Client: The target is pyridoxamine 5-phosphate oxidase from Actinomycetes, possibly a single domain of it: MALTLQERQEFLAQPHIGALAVAVGSDRAPLNVPIWYQYSPGGELWVTTGAESRKVRALEGAGRFSLMVQTVEPRVRYVTAEGAVLRIEPATEAMLHEMAARYLPADKVEPYLKFAESLGPQVAVFMRPEQWLSADMGAA

My starting binder is this nanobody: QVQLQESGGGLVQAGGSLRLSCVASGRSVSSDLMVWFRQAPGKERKFVAAILGRVPAYAESVKGRFTISRDNAKNTVHLQMNSLKPEDTAVYYCHSYNLLSLEDYWGKGTQVTVSS

Predicted structure:
Amino acid sequence: MALTLQERQEFLAQPHIGALAVAVGSDRAPLNVPIWYQYSPGGELWVTTGAESRKVRALEGAGRFSLMVQTVEPRVRYVTAEGAVLRIEPATEAMLHEMAARYLPADKVEPYLKFAESLGPQVAVFMRPEQWLSADMGAA
Amino acid sequence: QVQLQESGGGLVQAGGSLRLSCVASGRSVSSDLMVWFRQAPGKERKFVAAILGRVPAYAESVKGRFTISRDNAKNTVHLQMNSLKPEDTAVYYCHSYNLLSLEDYWGKGTQVTVSS
């Protein structure tokens, strides 16, 4: 069964691991990689990644991406959100902290952020969901 | 399940060196963020060093003195501690964290005591 819009937005707002998909050419399968993301219902979705990464080059070239999230417990569900890239900006320290705190327990945030400093400049890539796919396939 | 076992702690004089090891079992930790923490008596646990893939990061207080490394064939992470100071005295904990599954595991710790 498909989820309602409210249910899709609420599910996406939880810190699931996303599967980012972005086109890289007509004769290649999309780039498809796991990623952390932030989202609030009705708002923009954003991801952070290295400024010089394959992900950013693909996002700039395609101008669109999709992100799928899922659970297998207590219910088997997925939601995919797709939309145009709205902007790519340098990631602020506050944004990187917000993302880490979303996914990590408090005592892991500092070690992760210190590691992230060593990865070089980060950008935030923003999208507003335009198209949705979803299913609730029942209790696990 | 991952189990982590630290070793290599002990008593050393200031200016000395120790090498800590953290051996993981249960699954490969080669894709995990591996972290060394330390906790002095009555204090909060503090970050010391981390490694993901081959990229290390360090707390400012240990930069230049400590080196983190990993041996994926032995499923082991090391902390080489040089130029030790009494303020390095603590229980040192190994920690594994998988950034995709969000599972984490702690070792039981190894005591490092640096005498003046």

Where does it sit?

Consultant: Against a largely helical stretch from the target's Tyr103 to Leu119, and beside its Ile17, Pro34 and Trp36. Nanobody numbering here is sequential, not an antibody scheme. Every structure and effect I describe is computed, with no measurement behind it. Each mutant is compared with the reference, the best design so far.

Client: Take aspartate in place of the binder's Ser31, threonine in place of Val55 and arginine in place of Tyr97.

Consultant: Ser31 in CDR1 has no lasting contact, and Val55 in CDR2 touches the target's Phe115. Tyr97 in CDR3 hydrogen-bonds to the backbone of the target's Tyr103 and lies against Leu104, Pro105 and Lys108. Predicted binding is weaker, with no reliable placement. Arginine might be repelled by Lys108, but the substitutions cannot be separated.

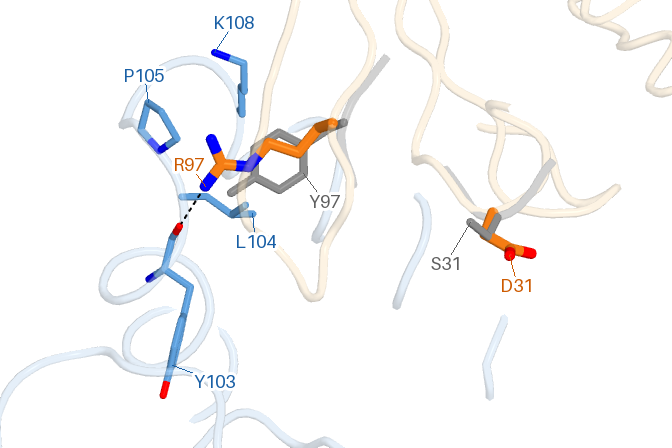
Arginine in place of Tyr97 and aspartate in place of Ser31, with old side chains gray, new ones orange and the target's Tyr103, Leu104, Pro105 and Lys108 blue. Throughout, dashed lines are the polar contacts of just the one model drawn; the text goes by what most predictions agree on, which may be fewer bonds.

Client: What about arginine in place of Leu99?

Consultant: This CDR3 leucine rests against the target's Trp36 and Tyr112, and its backbone hydrogen-bonds to Trp36. The mutant is disfavored by the calculation, and its position is uncertain. A long, charged side chain probably fits poorly between those rings.

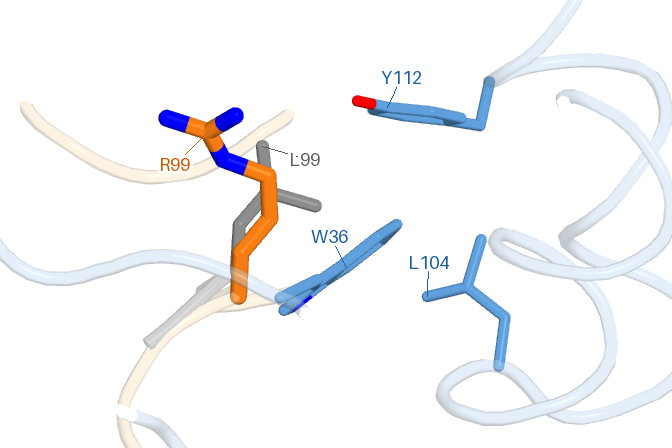
Arginine in place of Leu99, with the target's Trp36, Leu104 and Tyr112.

Client: And arginine in place of Tyr97, with glutamate in place of both Leu102 and Asp104?

Consultant: All lie in CDR3. Near Tyr97, Leu102 touches the target's Ile17 and Tyr103, while the binder's Asp104 forms a salt bridge with the target's Lys108. This is expected to be a weaker binder, with no dependable arrangement. Putting charges on hydrophobic contacts may be the cost.

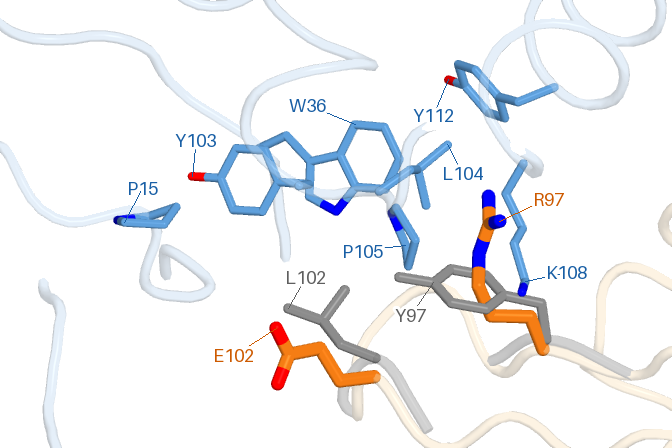
Arginine in place of Tyr97 and glutamate in place of Leu102, overlaid on the reference pose near the target's Trp36, Tyr103, Leu104 and Lys108.

Client: Suppose we put just phenylalanine in place of Tyr97.

Consultant: That removes the hydroxyl from the residue bonded to the target's Tyr103 backbone. Predicted binding is about the same. The ring still meets Leu104 and Lys108, but the hydrogen bond and the Pro105 contact go, suggesting that neither is essential.

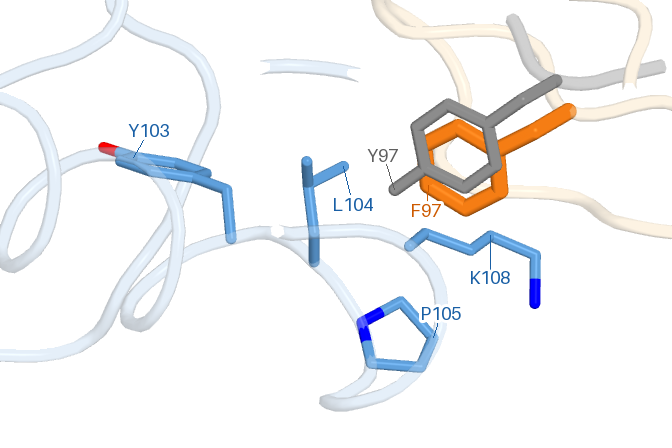
Phenylalanine in place of Tyr97, with the target's Tyr103, Leu104, Pro105 and Lys108.

Client: How about tryptophan in place of Val35, leucine in place of Tyr97 and aspartate in place of Leu99?

Consultant: Val35 in CDR1 touches the target's Pro111, while the other two lie by its Leu104 and Trp36, respectively. The calculation disfavors this mutant and cannot place it with confidence. Tryptophan could be too bulky, or aspartate too costly to bury.

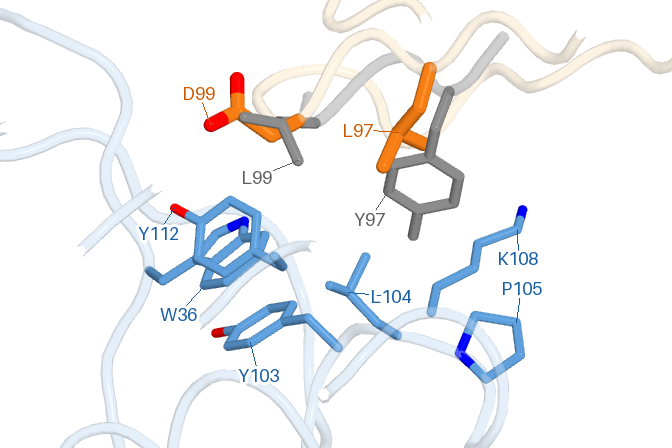
Aspartate in place of Leu99 and leucine in place of Tyr97, with the target's Trp36, Tyr103, Leu104, Lys108 and Tyr112.

Client: What does phenylalanine in place of Leu99 do?

Consultant: It keeps the contact with the target's Trp36 and Tyr112 nonpolar in kind. Predicted binding is weaker, and no clear pose emerges. Since arginine is disfavored too, this spot seems to need leucine's size and shape as well as its hydrophobicity.

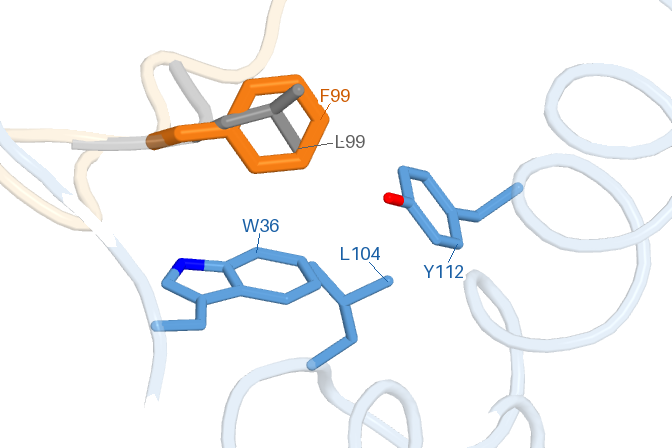
Phenylalanine in place of Leu99, with the target's Trp36, Leu104 and Tyr112.

Client: And that phenylalanine together with glutamate in place of Tyr97?

Consultant: Now both the leucine against the target's Trp36 and the tyrosine beside its Lys108 change. The mutant is expected to be a weaker binder, again without a trustworthy placement. Phe99 alone is disfavored, so we learn only that glutamate does not rescue it.

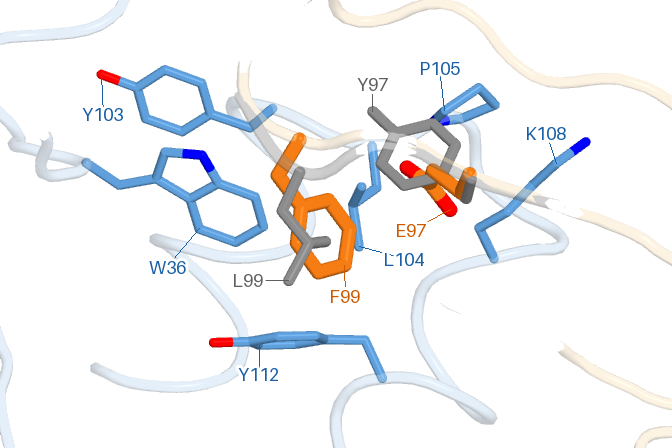
Phenylalanine in place of Leu99 and glutamate in place of Tyr97, overlaid on the reference pose near the target's Trp36, Leu104, Lys108 and Tyr112.

Client: What happens with proline in place of Leu52?

Consultant: Leu52 in CDR2 leans on the target's Phe115. Proline is disfavored by the calculation, leaving the complex poorly defined. It shortens the side chain and removes a backbone hydrogen-bond donor, so it may lose the contact or distort the loop.

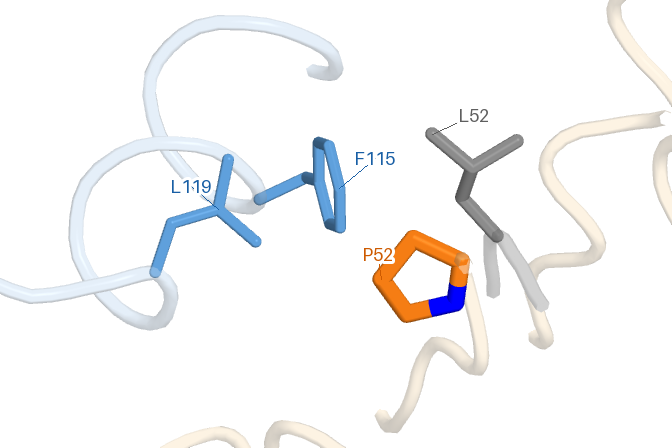
Proline in place of Leu52, with the target's Phe115 and Leu119.

Client: Consider threonine in place of Val55 with leucine in place of Tyr97.

Consultant: Val55 touches the target's Phe115, and Tyr97 spans Tyr103 to Lys108. Predicted binding is stronger, and this mutant becomes the reference. Thr55 keeps the Phe115 contact, while Leu97 touches only Leu104. The contacts do not explain the gain, and neither substitution can take sole credit. Both also appear in disfavored mutants, where their companions now look the likelier cause.

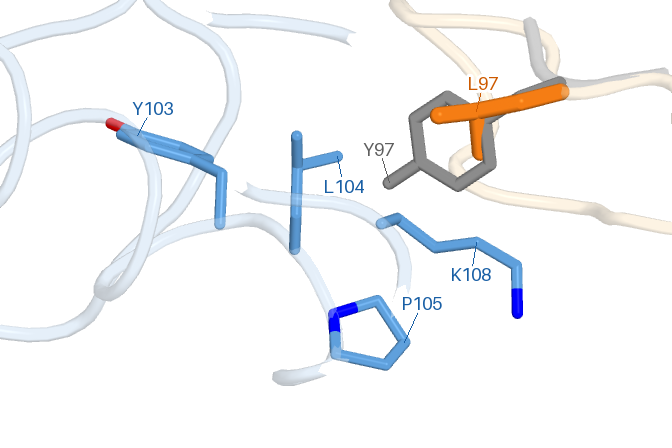
Leucine in place of Tyr97, with the target's Tyr103, Leu104, Pro105 and Lys108.

Client: What about aspartate in place of Asn98?

Consultant: Asn98 in CDR3 makes no consistent contact with the target. The mutant is expected to be a weaker binder, and its pose is unresolved. No lost contact accounts for that, though a charge might disturb the loop carrying Leu99.

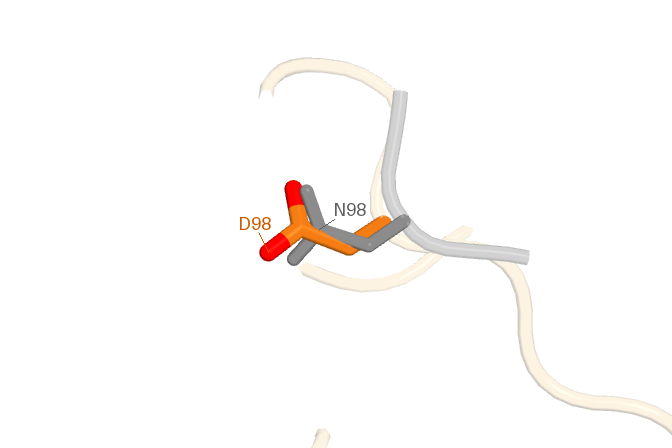
Aspartate in place of Asn98, with no target residue near enough to be drawn.

Client: And phenylalanine in place of Leu33?

Consultant: In the reference, this CDR1 leucine touches the target's Tyr112 and Phe115. Predicted binding is much stronger, so Phe33 is carried forward. It keeps both contacts and reaches Pro111, probably because a broad ring covers this patch of rings more fully.

Other contacts shift too. The binder's Phe37 moves from Pro111 to Lys108, Phe47 gains Glu110, and Ala57 gains Lys114. The binder's Leu97 loses touch with the target's Leu104, and its Asp104 no longer lies against Lys108.

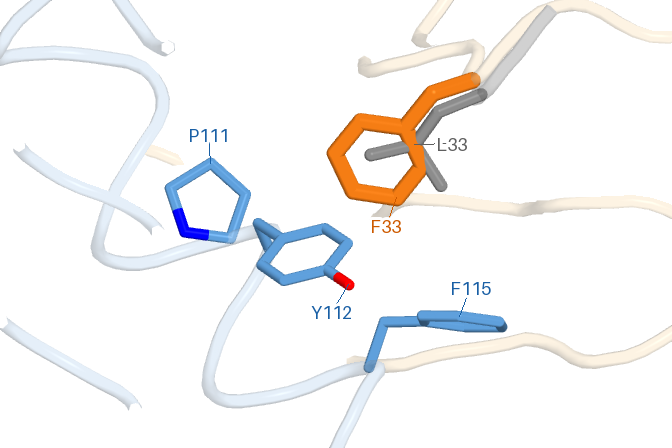
Phenylalanine in place of Leu33, with the target's Pro111, Tyr112 and Phe115.

Client: How does isoleucine in place of Val35 fare?

Consultant: Val35 sits against the target's Pro111. The mutant is favored by the calculation and becomes the reference. Ile35 holds that contact, and the binder's Asp104 regains its salt bridge to the target's Lys108. One extra carbon may fill a small gap, where the tryptophan in the earlier combination could have crowded it.

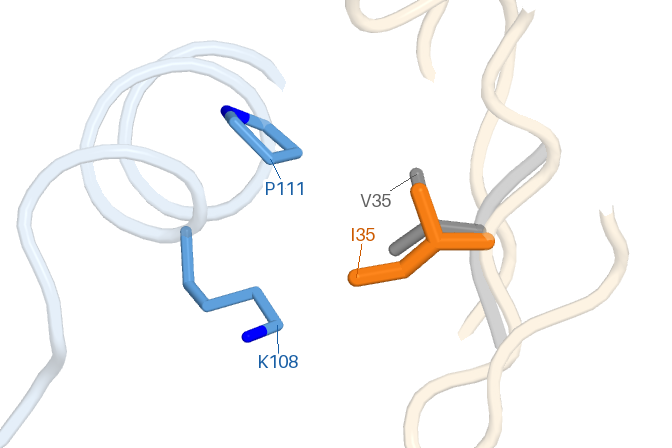
Isoleucine in place of Val35, with the target's Lys108 and Pro111.

Client: What of valine in place of Leu97 and asparagine in place of Leu100?

Consultant: Leu97 now touches the target's Lys108, and Leu100 in CDR3 touches its Pro34. Predicted binding is essentially unchanged, so the reference stays. Asn100 still meets Pro34, Val97 has no lasting contact, and the binder's Phe37 loses Lys108. Both positions seem fairly tolerant, unless opposing effects cancel.

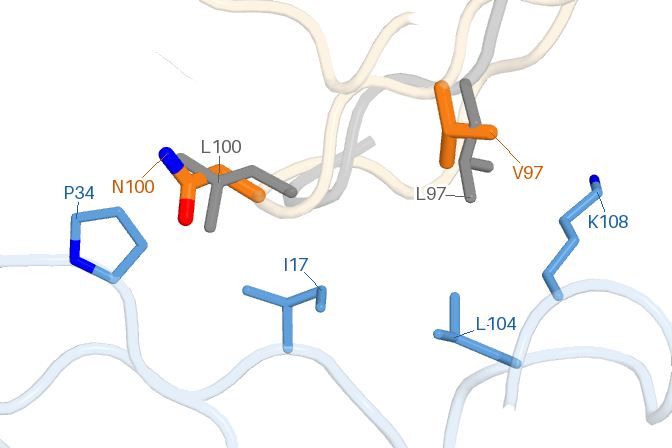
Asparagine in place of Leu100 and valine in place of Leu97, with the target's Ile17, Pro34, Leu104 and Lys108.

Client: Take aspartate in place of Ser31, threonine in place of Arg54 and phenylalanine in place of Leu102.

Consultant: Neither Ser31 nor Arg54, in CDR2, holds a contact, and Leu102 now only grazes the target's Tyr103 and Leu104. This is expected to be a stronger binder, and all three are carried forward.

Phe102 nestles against the target's Ile17, Trp36, Tyr103 and Leu104, while Asp31 and Thr54 make no steady contact. The binder's Thr55 reaches Ser118, its Pro56 backbone hydrogen-bonds to that serine, and Leu100 gains Ile17, but the Asp104 salt bridge goes. Filling a hydrophobic hollow with Phe102 is a plausible reason, though no mutant isolates it.

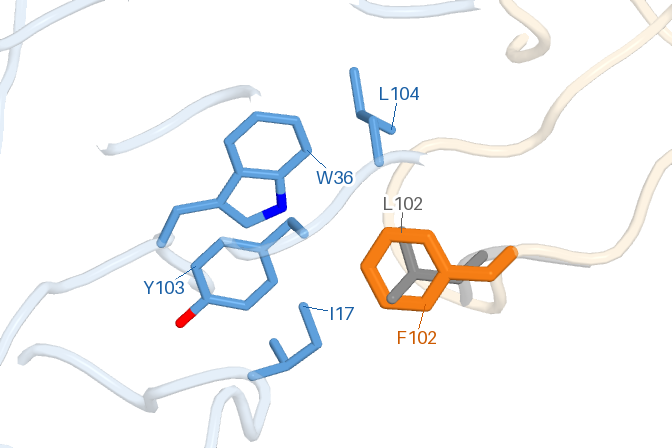
Phenylalanine in place of Leu102, with the target's Ile17, Trp36, Tyr103 and Leu104.

Client: And glutamate in place of both Phe33 and Thr55, with histidine in place of Leu99?

Consultant: Phe33 covers the target's Pro111, Tyr112 and Phe115, Thr55 meets Phe115 and Ser118, and Leu99 lies against Trp36 and Tyr112. Predicted binding is far weaker, with no credible placement. Charged and polar groups probably suit this aromatic surface poorly, though the blame cannot be divided.

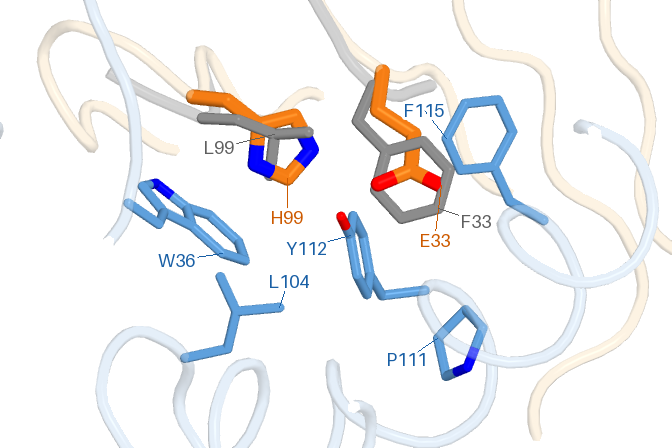
Histidine in place of Leu99 and glutamate in place of Phe33, overlaid on the reference pose near the target's Trp36, Pro111, Tyr112 and Phe115.

Client: Which design comes out best?

Consultant: The one carrying Asp31, Phe33, Ile35, Thr54, Thr55, Leu97 and Phe102. Its predicted binding is far stronger than the starting design's, and its interface is modelled with confidence.

Its sequence is: QVQLQESGGGLVQAGGSLRLSCVASGRSVSDDFMIWFRQAPGKERKFVAAILGTTPAYAESVKGRFTISRDNAKNTVHLQMNSLKPEDTAVYYCHSLNLLSFEDYWGKGTQVTVSS

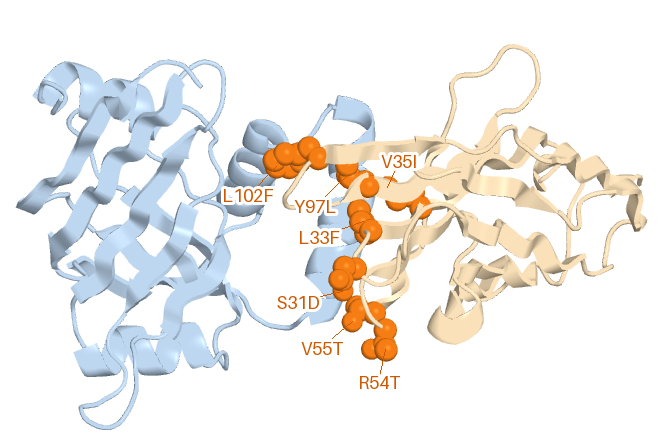
The final complex, with the target pale blue, the binder pale orange and side chains that differ from the start as orange spheres.

Client: So what does this target want from a binder?

Consultant: The predictions favor closely fitted hydrophobic side chains on two neighboring patches. For the target's Pro111, Tyr112 and Phe115, they favor an aromatic ring at binder position 33 and isoleucine at 35, with Leu52 retained. Around the target's Trp36, they favor leucine at 99 and, less certainly, phenylalanine at 102.

The binder's framework residues Phe37 and Phe47 add contact along the helix. Polar links complete the modelled interface, though their individual worth is untested: the binder's Glu60 pairs with Lys114, His95 with Lys108 and the Pro56 backbone with Ser118. Positions 97 and 100 appear more forgiving of uncharged replacements.

The predictions argue against arginine or phenylalanine at 99, proline at 52 and aspartate at 98. Every mutant that puts a new charge on a hydrophobic contact is also disfavored, although most of that evidence comes from combined substitutions.